A glutamate on one of the target's helices sits in the middle of the binding site, with its charged side chain among the binder's loops and leucines and an isoleucine close by. The target is a DUF5710 domain-containing protein from an archaeon, possibly just one domain of it, and the binder is a nanobody. All structures and binding effects described here are calculated, and none has been measured.

Target sequence: MTLNYKKSENIFVLKCSFSEKNQAKDTGFHWNPTKKWWWTKNVESASLFSGYANDATLEYLVEELKKIQKNRGF

Starting nanobody: QVQLQESGGGLVQAGGSLRLSCAASGRTISDFLMGWFRQAPGKEREFVAAIYRIGGTTNYADSVKGRFTISRDNAKNTVYLQMNSLKPEDTAVYYCAAIGLDSGGRLADYWGQGTQVTVSS

Co-folded model of the target and the binder:
Amino acid sequence: MTLNYKKSENIFVLKCSFSEKNQAKDTGFHWNPTKKWWWTKNVESASLFSGYANDATLEYLVEELKKIQKNRGF
Amino acid sequence: QVQLQESGGGLVQAGGSLRLSCAASGRTISDFLMGWFRQAPGKEREFVAAIYRIGGTTNYADSVKGRFTISRDNAKNTVYLQMNSLKPEDTAVYYCAAIGLDSGGRLADYWGQGTQVTVSS
């Protein structure tokens, strides 16, 4: 499986096999039947699959996680 | 660094209940996405439940929805998994996980050593 951030749509896309679909569904990803991919805007849902992310997606995840942590420190 | 220690596992009859605890030390659990995973012999580790840092949003595997409840107590630095209506299929080693940033600002995941849950018919 692979995790990619699509900047143009501001979503994380998880590409996985049919046998892996429950991992996507159970962690809060949504199925797009037209594009045939699992997607989420939720950074924490995406972070569960960070081990499958390319370097650019990892950088974006880290940046968004830092924002979440900083906002909590108000 | 975060250290996670699970407890509360054991042998229980089908239809019974158990509450698992995951005590954290080193850092506050409020900094992390906290989750439970399980692994039965000869199977891949599977997601069970997660509780998110913000808003306390939860997600569950379909196989446990309505039976299991994840919660956290930030004051005790502990995450819980209340498991009701247990089935033999729930037999596994249950792992607590914390996912977030390490001291260097890098993405990290921390795992406990696991606690055995055995559900007899």

Residues are numbered sequentially along each chain, without an antibody numbering scheme. The central glutamate is the target's Glu44, which meets the nanobody's Leu33, Tyr52 and Arg53. On one side, CDR1 reaches the target's Arg72, while CDR3 lies against its Leu48, Ser50, Val62, Leu65 and Lys66. The framework also takes part, covering the target's Lys25 to Thr27. Each variant is made from the baseline, meaning the best design so far, and compared with it.

The replacement R53G is predicted to destabilize the complex. In the baseline, Arg53 of CDR2 forms a salt bridge and a backbone hydrogen bond with the target's Glu44 and rests against its Ile68. The variant cannot be placed reliably on the target. Glycine removes the side chain and frees the backbone, and either effect could loosen the loop.

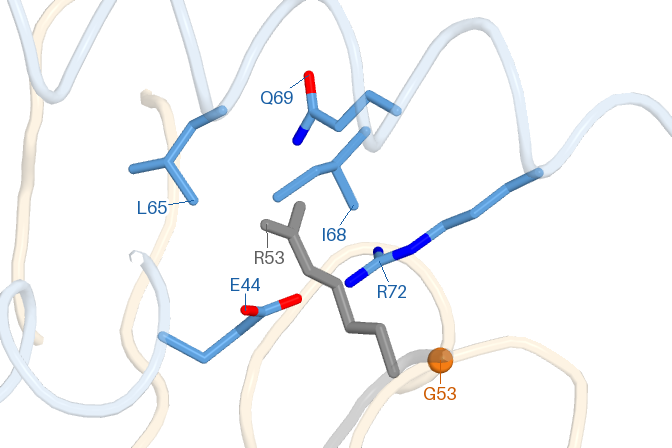
R53G near the target's Glu44, Ile68 and Arg72, with the old side chain in gray, the new one in orange and target residues in blue. In every panel, a dashed line is a polar contact in that particular model; some don't hold up in repeat predictions, and the text doesn't count them.

I54R, next along CDR2, gives a poorer predicted binder. Ile54 makes a nonpolar contact with the target's Ile68, whereas the arginine variant has no dependable binding geometry. A long, charged side chain probably suits that hydrophobic partner less well, and it may also be repelled by the target's nearby Arg72.

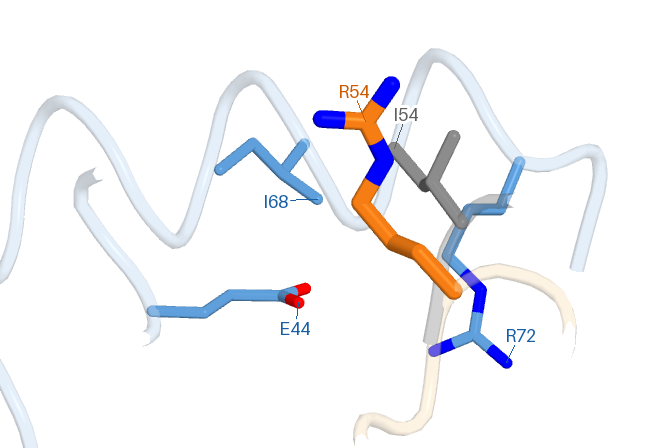
I54R beside the target's Glu44, Ile68 and Arg72.

The CDR1 pair D31S/F32D is predicted to destabilize the complex. Asp31 forms a salt bridge with the target's Arg72, which serine cannot reproduce. Phe32 has no consistent contact with the target, though an aromatic ring there may support the loop itself. The variant's placement is uncertain, and the loss cannot be assigned to either replacement alone.

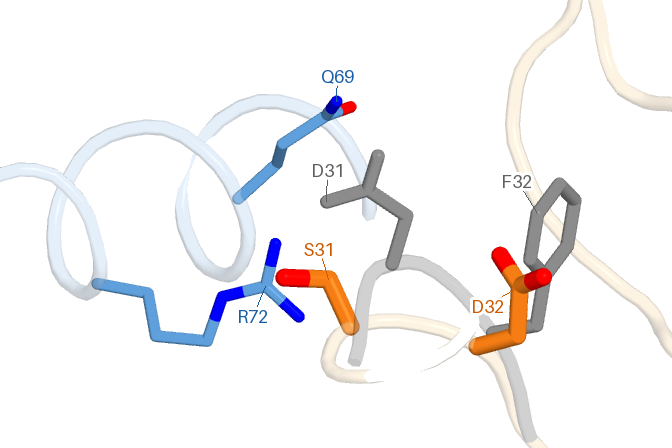
D31S/F32D laid onto the baseline's pose, near the target's Gln69 and Arg72.

With D31W/R53H, the nanobody is a poorer predicted binder. The baseline uses Asp31 to pair with the target's Arg72 and Arg53 to pair with its Glu44. Tryptophan and a mostly neutral histidine put rings in place of both charges, and no clear binding mode emerges. Lost charge pairing and awkward shape are both possible causes.

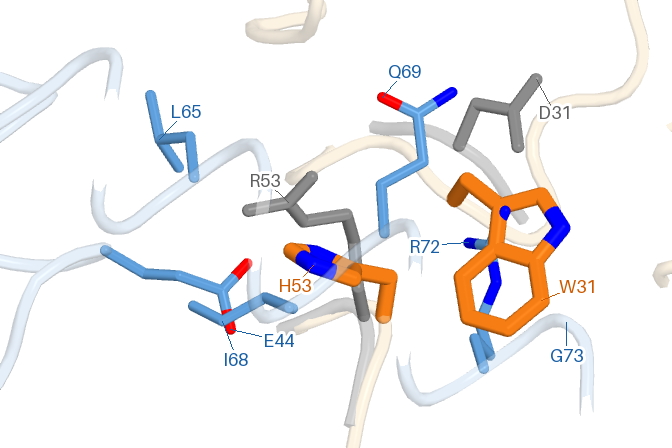
D31W/R53H laid onto the baseline's pose, with the target's Glu44, Ile68, Gln69 and Arg72.

I99S in CDR3 is predicted to destabilize the complex. Ile99 lies against the target's Leu48, and with serine the model no longer settles on a position for the nanobody. A small hydroxyl side chain probably leaves the leucine poorly covered, giving up the benefit of keeping two nonpolar surfaces away from water.

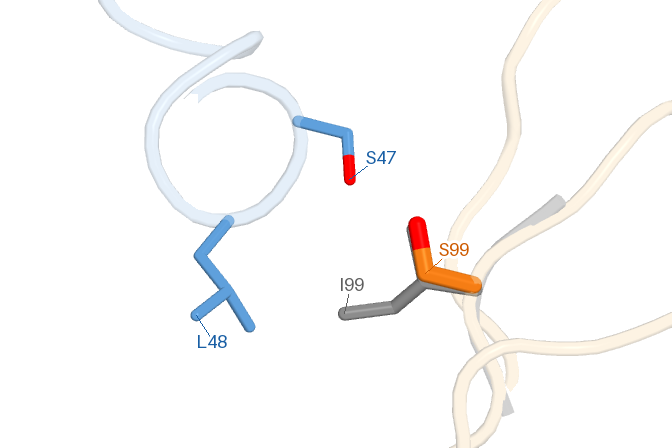
I99S laid onto the baseline's pose, next to the target's Ser47 and Leu48.

L107M, also in CDR3, is predicted to stabilize the complex. Leu107 touches only the target's Ser50. Methionine keeps that contact and extends to the target's Leu58, Val62 and Leu65, while the nanobody's Ile99 gains a contact with Ser47 of the target. Methionine is longer than leucine, unbranched and flexible, which probably lets it reach a hydrophobic patch that leucine falls short of. This variant becomes the baseline.

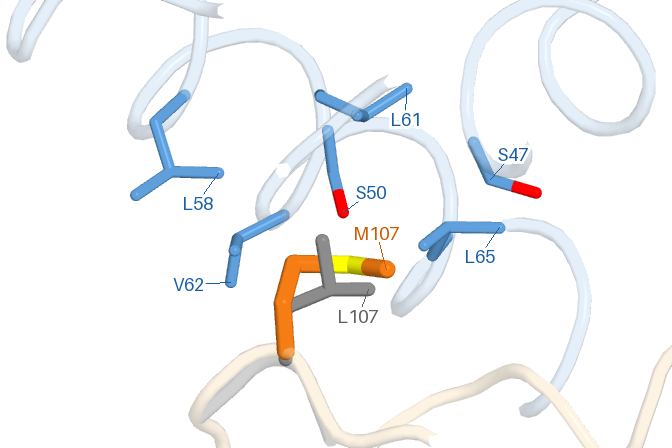
L107M among the target's Ser50, Leu58, Val62 and Leu65.

L33D yields a much poorer predicted binder. Leu33, in CDR1, sits against the target's Glu44 and Leu48, and the aspartate variant has no trustworthy docked arrangement. The chemistry suggests a double penalty: a carboxylate would face the like charge of the glutamate and would be partly buried beside the leucine.

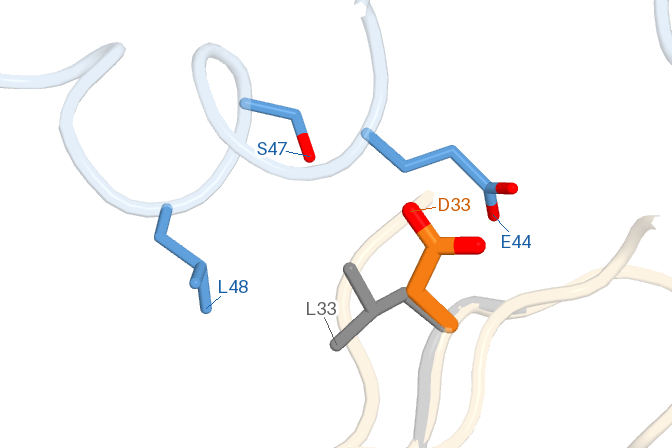
L33D laid onto the baseline's pose, facing the target's Glu44, Ser47 and Leu48.

At the same position, L33Y is predicted to destabilize the complex severely. The contacts of Leu33 with the target's Glu44 and Leu48 again give way to an uncertain placement. Tyrosine carries no charge, so bulk is the likelier problem. Taken with the aspartate result, this suggests a confined space suited to a medium-sized aliphatic side chain.

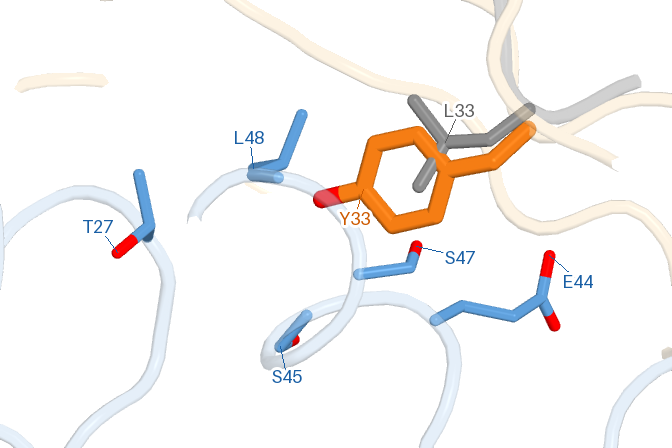
L33Y with the target's Thr27, Glu44, Ser45 and Leu48.

Y52W makes the nanobody a far poorer predicted binder. In the baseline, Tyr52 of CDR2 nestles against the target's Asn42, Glu44 and Ser45 and forms a hydrogen bond with that serine. With tryptophan, the interface is no longer well defined. The indole is wider and lacks the hydroxyl, so being aromatic is apparently not enough here.

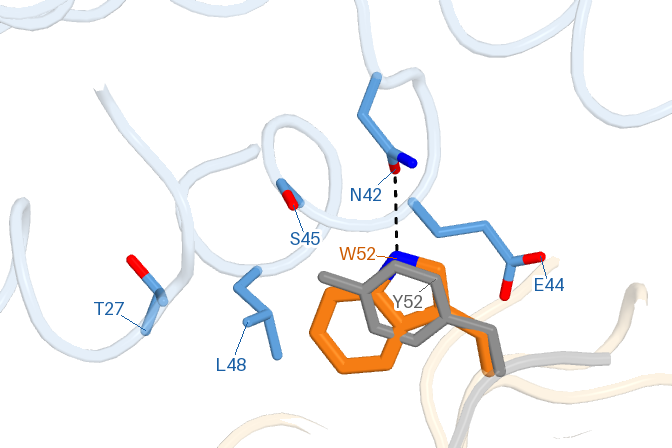
Y52W near the target's Asn42, Glu44 and Ser45.

The combination Y52W/I99L is also predicted to destabilize the complex greatly. Along with the tyrosine and its hydrogen bond to the target's Ser45, it changes Ile99, which touches the target's Ser47. The variant again lacks a reliable orientation. Since Y52W alone causes a large loss, little can be said about Leu99 except that it does not compensate.

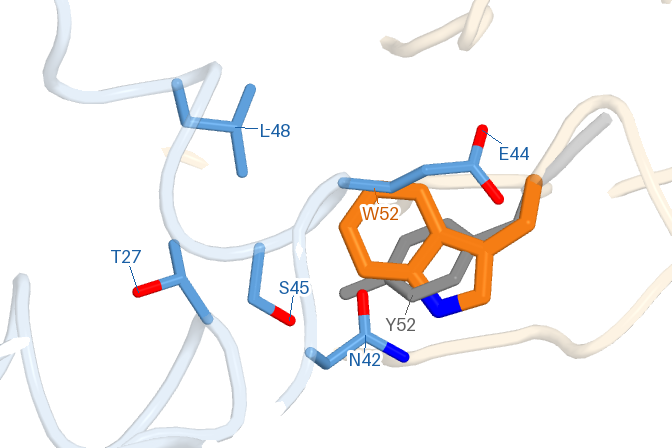
The Y52W replacement of this variant laid onto the baseline's pose, with the target's Asn42, Glu44 and Ser45.

R53G, now made with Met107 present, is once more a poorer predicted binder. Arg53 provides the salt bridge and backbone hydrogen bond to the target's Glu44, and glycine leaves the binding geometry unresolved. The result does not distinguish a need for positive charge from a need simply to have a side chain there.

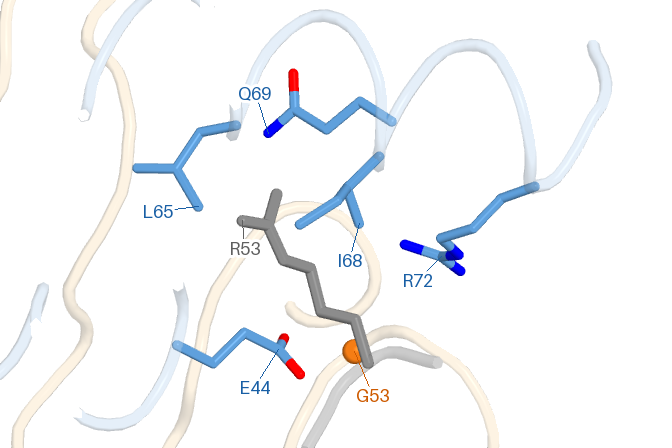
R53G in the Met107 background, near the target's Glu44, Ile68 and Arg72.

R53N leaves predicted binding about the same. Asparagine gives up the salt bridge with the target's Glu44 but keeps the backbone hydrogen bond, and it lies against both that glutamate and the target's Arg72. The nanobody's Asp31 also loses its salt bridge to Arg72. These charge pairs therefore seem dispensable when other contacts take their place, perhaps because water competes for exposed charges. The baseline keeps Arg53.

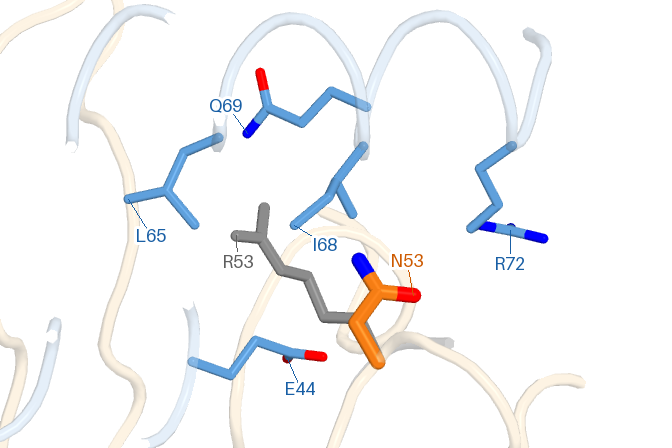
R53N with the target's Glu44, Ile68 and Arg72.

Y52N is predicted to destabilize the complex by a wide margin. The ring of Tyr52 covers the target's Asn42, Glu44 and Ser45, whereas the asparagine variant finds no convincing fit. Asparagine can form hydrogen bonds, but it is probably too short to reach that serine or fill the space. With larger and smaller residues both faring badly, the position appears to depend on tyrosine's particular shape and polar tip.

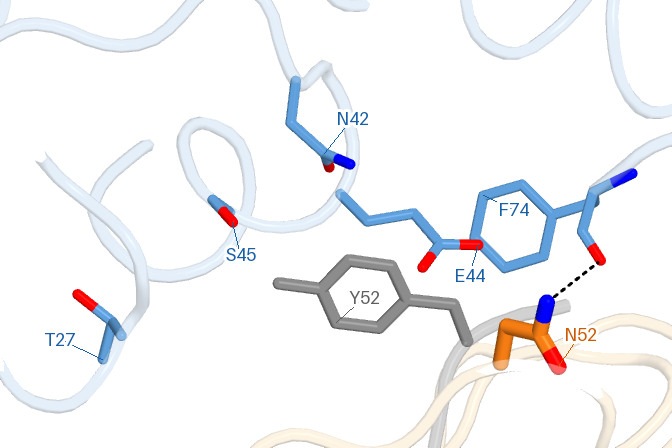
Y52N beside the target's Asn42, Glu44 and Ser45.

R53L produces a better predicted binder. Leucine drops the salt bridge to the target's Glu44, retains the backbone hydrogen bond, and fits against that glutamate and the target's Ile68. A charged residue also has a nonpolar stem, and covering it together with the isoleucine may be worth more than pairing with its charge. This would agree with glycine faring worse and asparagine breaking even.

The rest of the interface shifts too. The nanobody's Asp31 gains a backbone hydrogen bond to the target's Gln69, and its Phe47 reaches the target's Leu48. On the other hand, Tyr52 loses some packing against the target's Asn42 and Ser45, Met107 loses touch with the target's Val62, and the nanobody's own Glu44 comes near the like-charged Glu20 of the target. Leu53 is carried forward in the baseline.

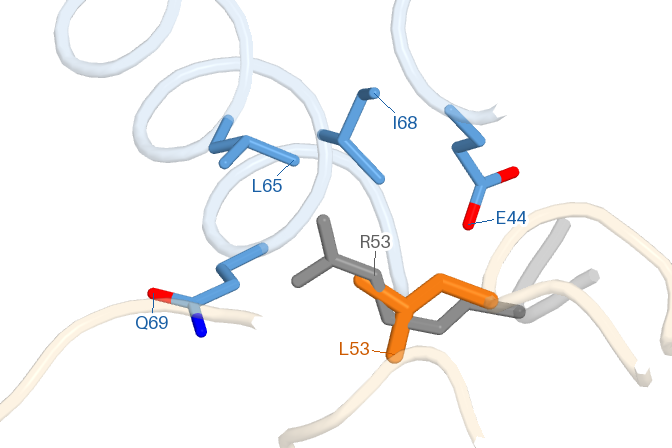
R53L with the target's Glu44, Leu65, Ile68 and Gln69.

Together, L33I/D109Q are predicted to stabilize the complex. Leu33 contacts the target's Glu44 and Leu48, while isoleucine keeps only the contact with the glutamate. In CDR3, Asp109 has no lasting contact, and glutamine just grazes the target's Ser47, Leu48, Ser50 and Gly51. These contacts do not readily explain the gain. Removing a charge at the rim may help, but neither replacement is tested alone. Both join the baseline.

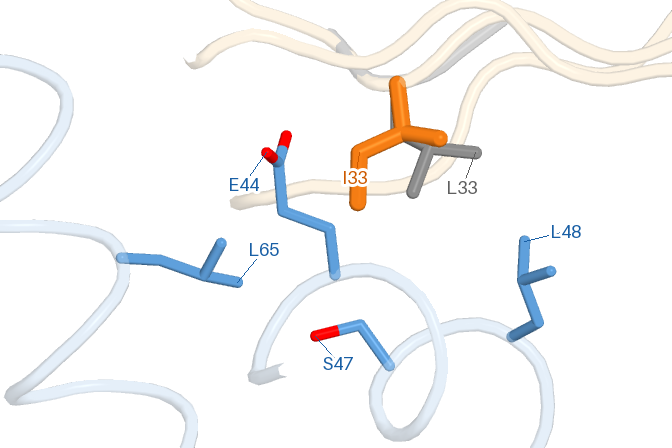
The L33I replacement of this variant, near the target's Glu44, Ser47 and Leu48.

I33D/L53R results in a much poorer predicted binder. In the baseline, Ile33 and Leu53 both lie against the target's Glu44, with the leucine also touching its Ile68 and Arg72. With both positions charged, the nanobody cannot be docked with any certainty. The result agrees with the earlier large loss from Asp33 and the preference for leucine over arginine at 53, although their shares cannot be separated here.

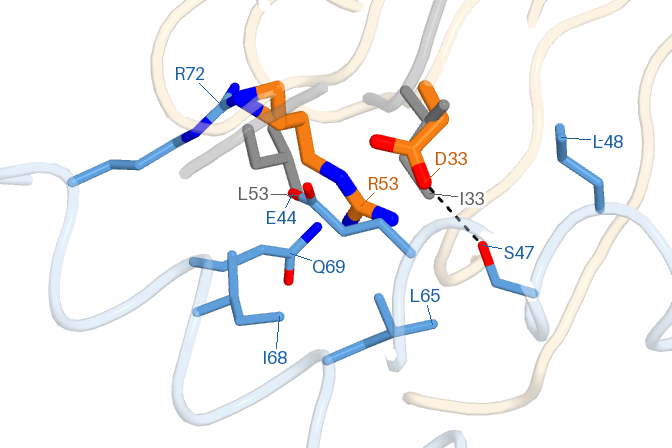
I33D/L53R with the target's Glu44, Leu48, Ile68 and Arg72.

The best design overall carries L33I/R53L/L107M/D109Q. It is a far better predicted binder than the starting nanobody, and its interface is modelled with confidence.

Final nanobody: QVQLQESGGGLVQAGGSLRLSCAASGRTISDFIMGWFRQAPGKEREFVAAIYLIGGTTNYADSVKGRFTISRDNAKNTVYLQMNSLKPEDTAVYYCAAIGLDSGGRMAQYWGQGTQVTVSS

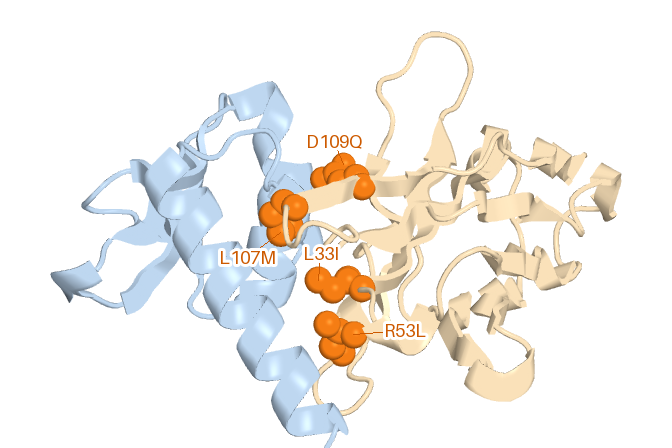
The whole final complex, with the target in pale blue, the nanobody in pale orange and the side chains that differ from the start as orange spheres.

The predictions favor a binder that surrounds the target's Glu44 with well-fitted, uncharged side chains and hydrogen-bonds to it through the backbone. That means leucine or isoleucine at nanobody position 33, tyrosine at 52 for the hydrogen bond to the target's Ser45, and leucine at 53, which shares the target's Ile68 with Ile54. In CDR3 they favor nonpolar side chains: isoleucine at 99 over the target's Ser47 and Leu48, and methionine at 107, long enough to reach its Leu58, Val62 and Leu65. Glutamine at 109 is supported only in combination with Ile33.

Around this core, the final model keeps the nanobody's Asp31 paired with the target's Arg72, Leu101 against the target's Val62, Leu65 and Lys66, and Phe47, Asn59, Ala61 and Asp62 along the target's Lys25 to Thr27. None of these positions is tested on its own, so their individual worth is unknown. The predictions argue most strongly against aspartate or tyrosine at 33 and tryptophan or asparagine at 52. They also disfavor glycine at 53, arginine at 54 and serine at 99.